Engineer: The target is an Actinomycetes CoA-binding protein, possibly a single domain of it: MIFSDPASVAVVGASDDPAKWGHWLARGALTGRDRRAVHLVNRGGGSVLSHPTVRSLSELAEAPELVVLAVPAAHVPAVVDEALAVGVRGFVGIPSGIDDRVIGRIREAGARLLGPNCLGVFDAATS

The starting nanobody, numbered sequentially along its chain, is: QVQLVESGGGLVQAGGSLRLSCAASGRTDSFFLAGWFRQAPGKEREFVAVVFWSSGSTDYAHSVKGRFTISRDNAKNTVYLQMNSLKPEDTAVYYCAVLAATDDDLGYGYWGQGTQVTVSS

Analyst: All structures and binding outcomes here are computed, and none is measured.

Engineer: What happens when the nanobody takes S55G, D59A and Y108T?

Analyst: Predicted affinity falls sharply. In CDR2, A59 still lies against the target's W24 but cannot make aspartate's salt bridge with R27, while position 55 remains peripheral. In CDR3, T108 gains contact with the target's S96. The binder moves, and its L33 and F52 leave W24. Losing the charge pair and this packing plausibly outweighs the gain, though no replacement is isolated. The starting design stays.

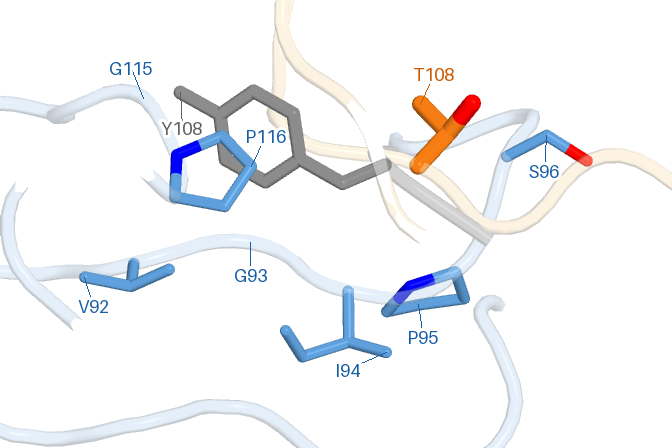
Y108T is shown near target residues I94, P95 and S96, with the old side chain gray, the new one orange and the target's residues blue. Throughout, dashed lines are the polar contacts of just the one model drawn; the text counts only contacts that most of the models share.

Engineer: What about L106Q in CDR3?

Analyst: Predicted affinity is essentially unchanged. Leucine only grazes the target's P95, and glutamine, with the binder repositioned, only grazes I103 and L113. Neither appears to contribute much here, and the replacement is not kept.

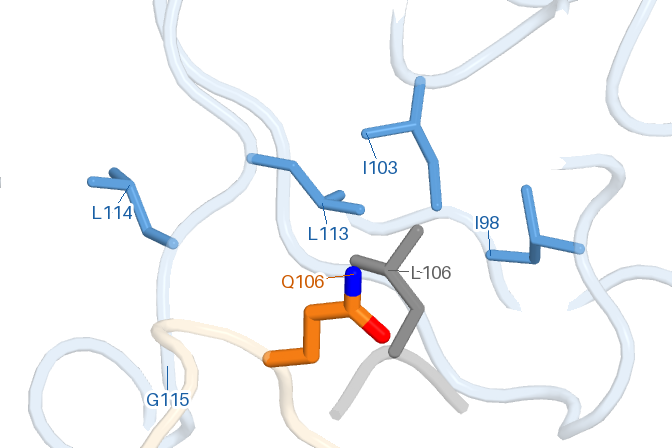
L106Q is shown with target residues I103, L113 and L114.

Engineer: And two acidic replacements, L106D and Y108E?

Analyst: The modelled interface deteriorates. E108, where tyrosine had no stable partner, forms a salt bridge with the target's K20 and a backbone hydrogen bond to W21. However, D106 makes no lasting contact, and the binder's F52 comes off W24. The new polar bonds may not repay that lost aromatic packing.

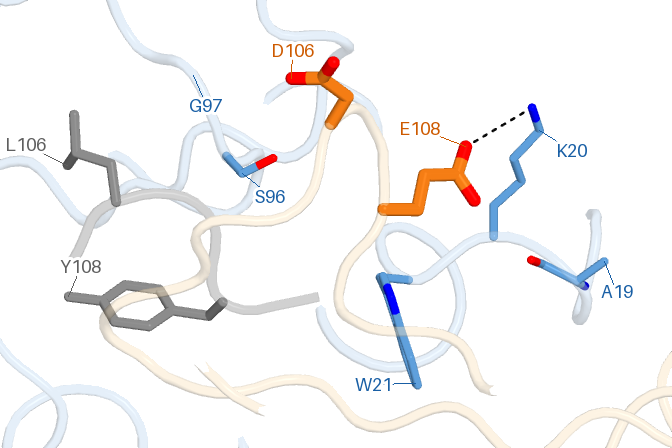
L106D and Y108E are shown near target residues K20, W21 and S96, with the old binder laid onto the new pose.

Engineer: Does D103S, also in CDR3, change anything?

Analyst: Predicted affinity holds level. Neither aspartate nor serine engages the target consistently, so this charge seems unimportant. We stay with the starting design.

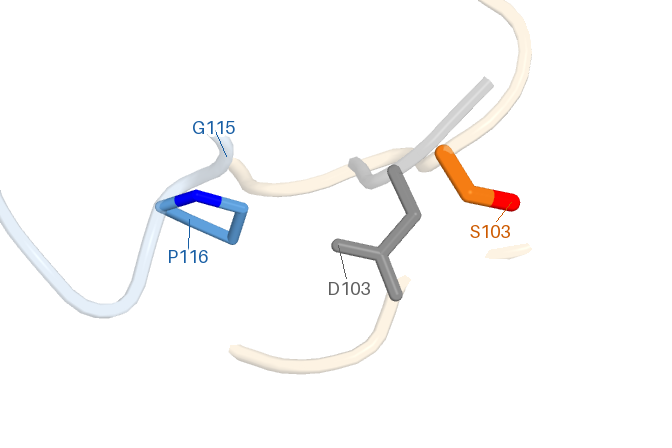
D103S is shown with target residues G115 and P116.

Engineer: How do L33P in CDR1 and L99P in CDR3 fare?

Analyst: Together they are predicted to diminish binding greatly. Position 33 switches from the target's W24 to W21, and P99 retains leucine's contact with W21. The binder settles differently, and its A101 loses the target's P116. Proline restricts the backbone and removes an amide hydrogen, so it may distort either loop.

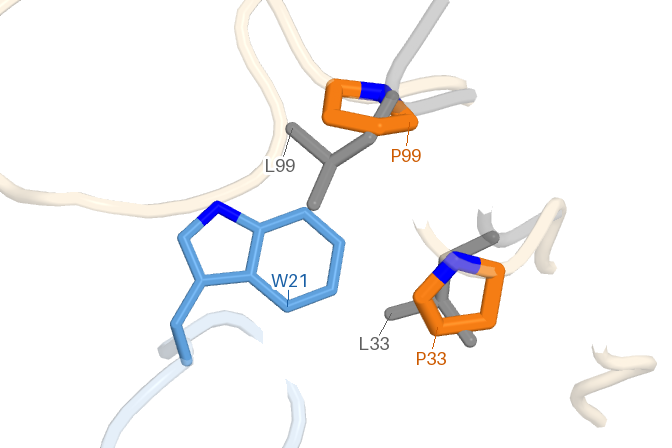
L33P and L99P are shown beside the target's W21, with the old binder laid onto the new pose.

Engineer: What comes of L99S with Y108Q?

Analyst: Predicted affinity is lower. S99 still meets the target's W21, and Q108 brushes W21, P72 and A73. In the altered pose, the binder's L106 gains L25 and G93. Serine offers a tryptophan ring much less nonpolar surface than leucine, which could explain the decline, although Q108 may share responsibility.

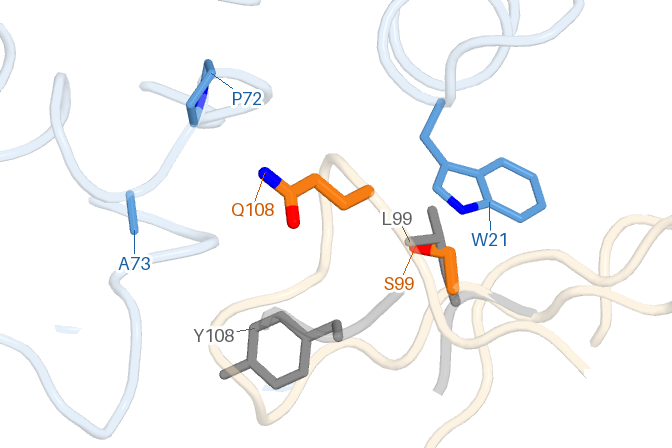
L99S and Y108Q are shown with target residues W21, P72 and A73, with the old binder laid onto the new pose.

Engineer: And L99D alone?

Analyst: Predicted affinity drops steeply. Leucine rested against the target's W21, but with aspartate the binder cannot be placed reliably, so its contacts are unknown. Burying a charge beside that ring would probably be costly.

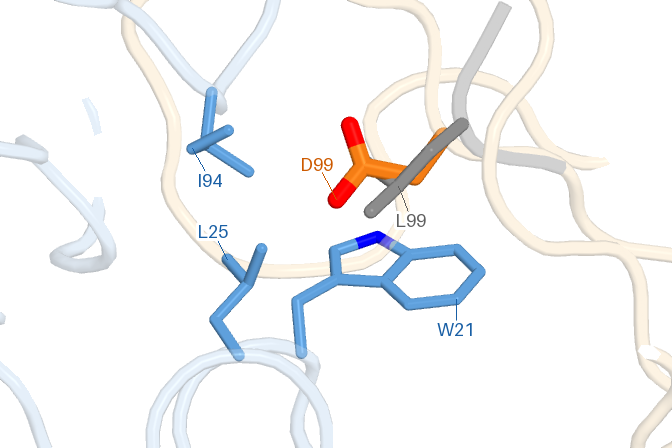
L99D is shown near target residues W21, L25 and I94, with the variant laid onto the earlier design's pose.

Engineer: What does L99G do?

Analyst: The modelled interface deteriorates badly. Glycine hardly reaches the target's W21, and the binder changes position. Since this replacement adds no charge, it suggests that leucine's hydrophobic bulk itself matters. The starting design remains the best so far.

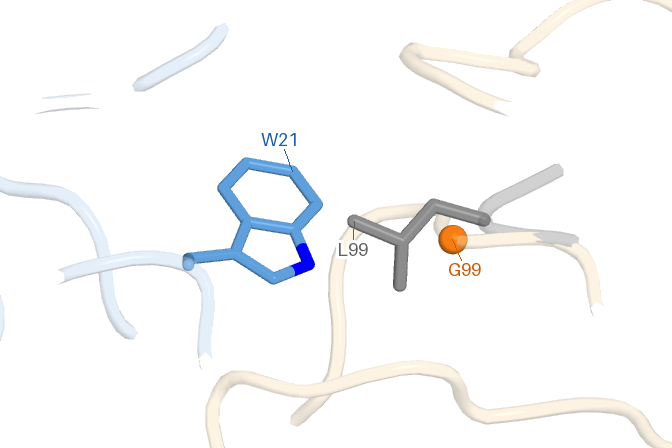
L99G is shown beside the target's W21, with the old binder laid onto the new pose.

Engineer: Where do S54R in CDR2 and D105Y in CDR3 lead?

Analyst: Predicted affinity rises. S54 only skimmed the target's D123, whereas R54 makes a backbone hydrogen bond to it and lies against L119 and T126. D105 had no regular partner, but Y105 rests on the target's I103 and L113, a nonpolar patch that should suit an aromatic ring. The binder also reseats, bringing its F52 onto G28 and Y108 onto S96. Either replacement could drive the gain, and both enter the best design so far.

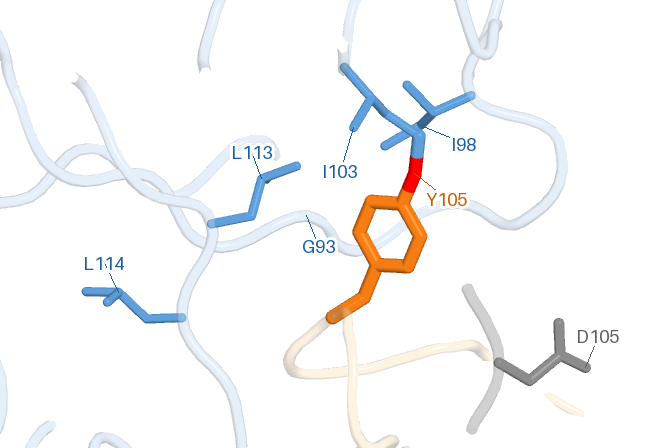
D105Y is shown with target residues I98, I103 and L113, with the old binder laid onto the new pose.

Engineer: On that design, what about S55W and Y108Q?

Analyst: Predicted affinity is much lower. The binder's S55 now hydrogen-bonds to the target's D123, including through backbone. Tryptophan keeps hydrogen bonding and reaches G120, but loses the backbone bond. Q108 retains S96 and gives up tyrosine's contact with P95. The binder's L33 and F52 also leave W24, and F52 leaves D123. The large ring may crowd CDR2, though the two replacements cannot be separated. Neither is kept.

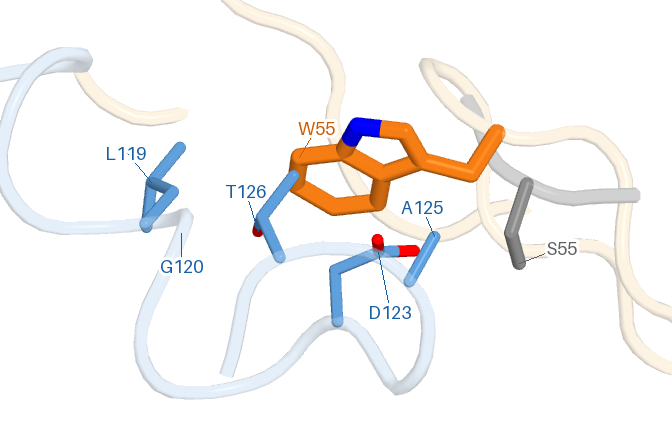
S55W is shown with target residues G120, D123 and A125.

Engineer: How does CDR3 respond to A101I, L106Q and G107M?

Analyst: They are predicted to boost binding greatly. I101 trades alanine's contact with the target's P116 for G93, G115 and L119. Q106 moves to S96, surrendering leucine's contacts with V92, G115, C118 and L119 and its backbone bond with L114. Where G107 made only glancing contact, methionine lies against L25 and G93, and its backbone pairs with that of the target's I94. The binder's Y105 backbone also bonds to I94, and framework W111 reaches W21.

The loop seems to rearrange so that larger hydrophobic side chains cover the surface while backbone bonds secure it. No replacement earns individual credit, and all three join the best design so far.

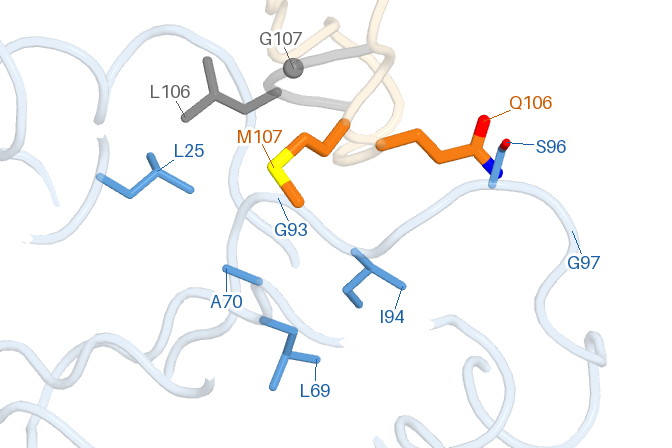
L106Q and G107M are shown near target residues L25, G93, I94 and S96, with the old binder laid onto the new pose.

Engineer: From there, what do S55N and D59L give?

Analyst: Predicted affinity falls a long way. N55 touches the target's D123 without serine's hydrogen bonds. L59 contacts W24 and R27 but cannot form aspartate's salt bridge. The binder's R54 gains a salt bridge with D123, yet F52 loses W24 and D123. Mere contact seems a poor substitute for the original polar pairings.

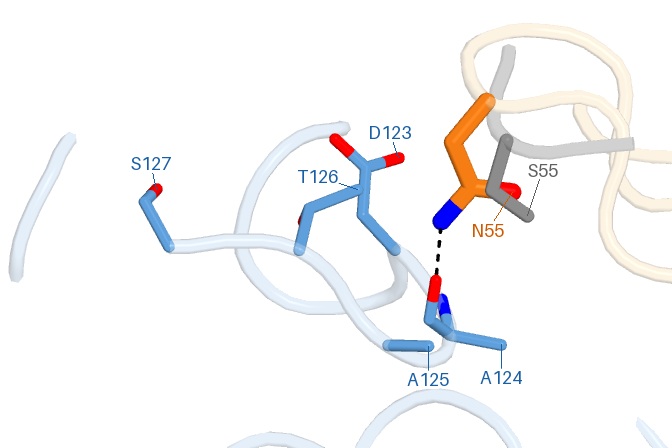
S55N is shown with target residues D123, A124 and A125.

Engineer: And S30D, V50P and G109Q, one in each CDR?

Analyst: The set is predicted to diminish binding. Position 30 stays marginal, near the target's P116, and P50 keeps valine's contact with W24. Q109 packs against and hydrogen-bonds to W21, which glycine scarcely reached. However, the binder's F52 loses W24, S55 loses its backbone bond to D123, and L99 loses L25. Proline may disturb CDR2, but that is not tested separately.

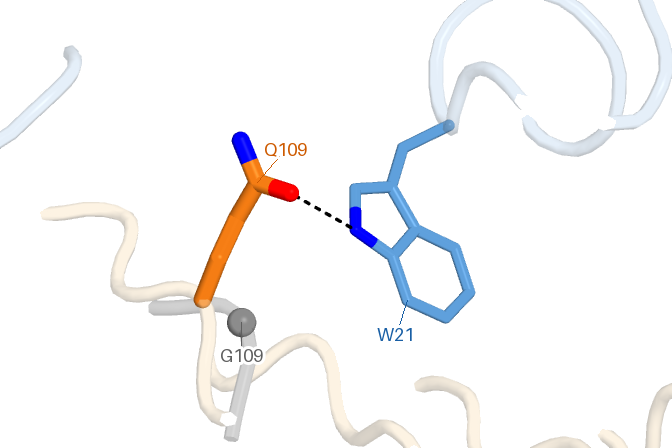
G109Q is shown beside the target's W21.

Engineer: What about the conservative pair V50I and L99I?

Analyst: The modelled interface deteriorates markedly. I50 still meets the target's W24, while I99 keeps W21 and L25 and adds I94. But the binder is displaced: its L33 and F52 leave W24, and Y105 swaps its backbone bond with I94 for one with G115. Extra bulk at 50 or different branching at 99 may upset a close fit.

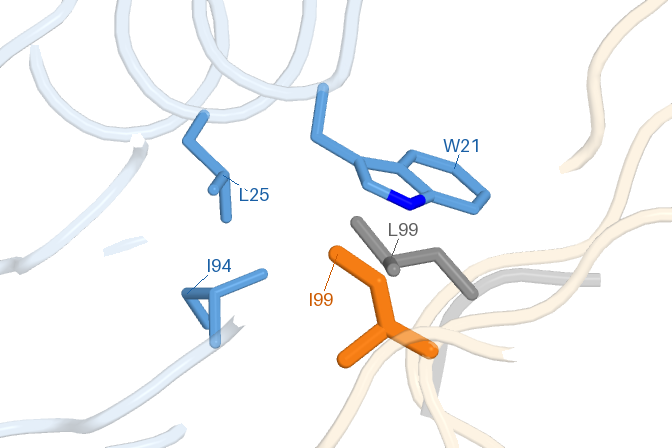
L99I is shown with target residues W21, L25 and I94.

Engineer: What follows from S55T and S57A in CDR2?

Analyst: Predicted affinity is lower. Despite retaining a hydroxyl, T55 touches the target's D123 without serine's hydrogen bonds, and A57 loses a faint contact with R27. The binder's R54 gains a salt bridge with D123, but F52 loses D123 and Y105 loses I103. Threonine's extra methyl may spoil the bonding geometry. The best design so far is unchanged.

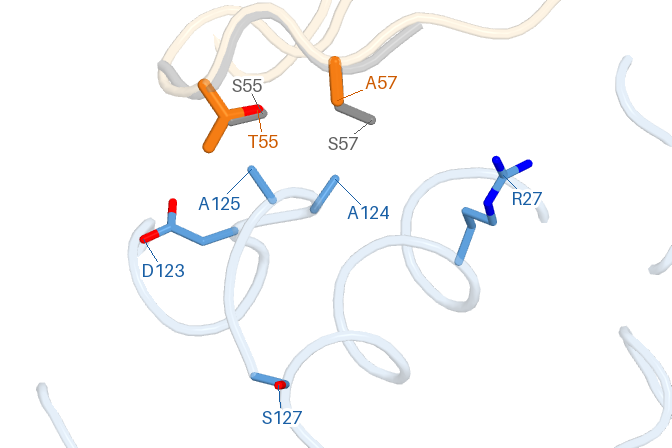
S55T and S57A are shown with target residues R27, D123 and A125.

Engineer: How does L33V fare on its own?

Analyst: The modelled interface improves. Valine contacts the target's W21 where leucine contacted W24, and the binder's W53 gains a backbone hydrogen bond to D123. The shorter side chain may let CDR2 settle more favorably. P33 also reached W21, in a design that fared poorly, so that contact alone guarantees nothing. V33 joins the best design so far.

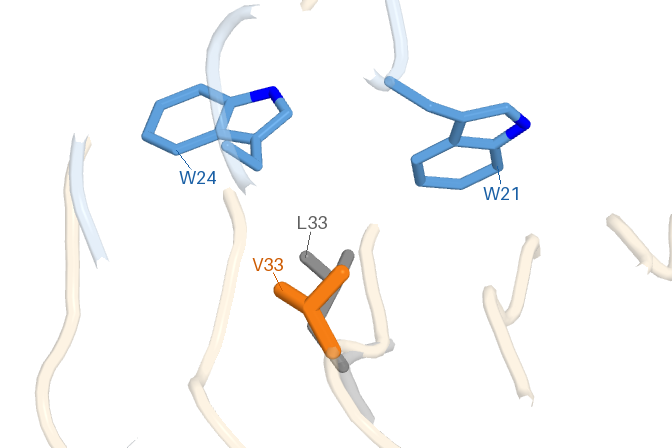
L33V is shown with target residues W21 and W24.

Engineer: And S30T with L99F?

Analyst: Predicted affinity falls. T30 makes firmer contact than serine with the target's P116, and F99 retains leucine's partners, W21 and L25. Yet the binder's I101 loses G93 while gaining P116, Y105 loses its backbone bond with G93, and W111 leaves W21. The larger ring may push its neighbors aside, though T30 could contribute. Both are dropped.

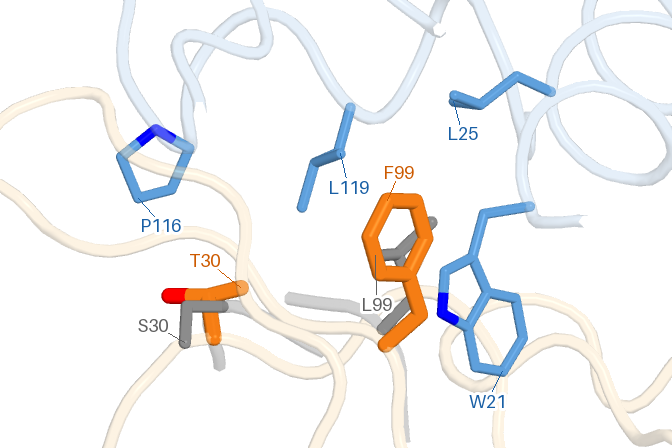
S30T and L99F are shown with target residues W21, L25, P116 and L119.

Engineer: Which design comes out best overall?

Analyst: The one carrying L33V, S54R, A101I, D105Y, L106Q and G107M. Its predicted affinity is far higher than at the start, and its interface is modelled with confidence. Its sequence is: QVQLVESGGGLVQAGGSLRLSCAASGRTDSFFVAGWFRQAPGKEREFVAVVFWRSGSTDYAHSVKGRFTISRDNAKNTVYLQMNSLKPEDTAVYYCAVLAITDDYQMYGYWGQGTQVTVSS

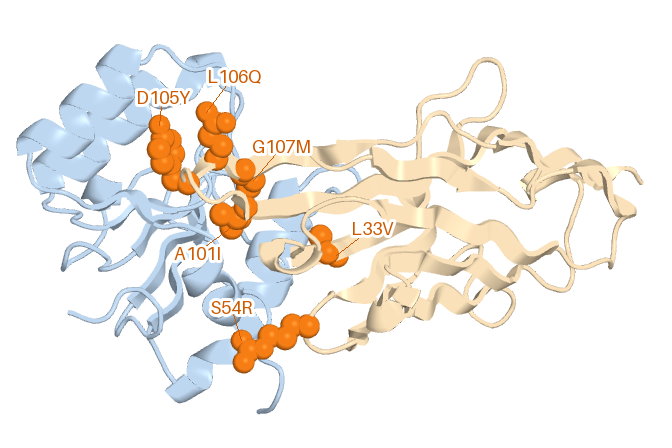
The final complex is shown with the target pale blue, the binder pale orange and the side chains that differ from the start as orange spheres.

Engineer: So what does this target want from a binder?

Analyst: The predictions favor closely fitted hydrophobic side chains around the target's helical W21, W24 and L25. The binder's V33, L99 and W111 cover W21, while F32, F47, V50 and F52 gather around W24. Leucine fares best among the residues tried at 99, and every round in which F52 loses W24 lowers predicted affinity.

In CDR3, they favor substantial nonpolar or aromatic side chains: I101 against the target's V92 and L119, Y105 against I103 and L113, and M107 against L25 and A70. Backbone bonds to the target's G93 and I94 hold that loop in place. In CDR2, they favor hydrogen bonds from W53, R54 and a small serine at 55 to the target's D123, plus an acidic residue at 59 facing R27, though that evidence comes from combined replacements.

They argue against charge or lost bulk at 99 and, less certainly, against prolines or extra bulk at closely fitted positions. Above all, they disfavor gaining an outlying contact at the expense of the packing on W24 or the bonds to D123.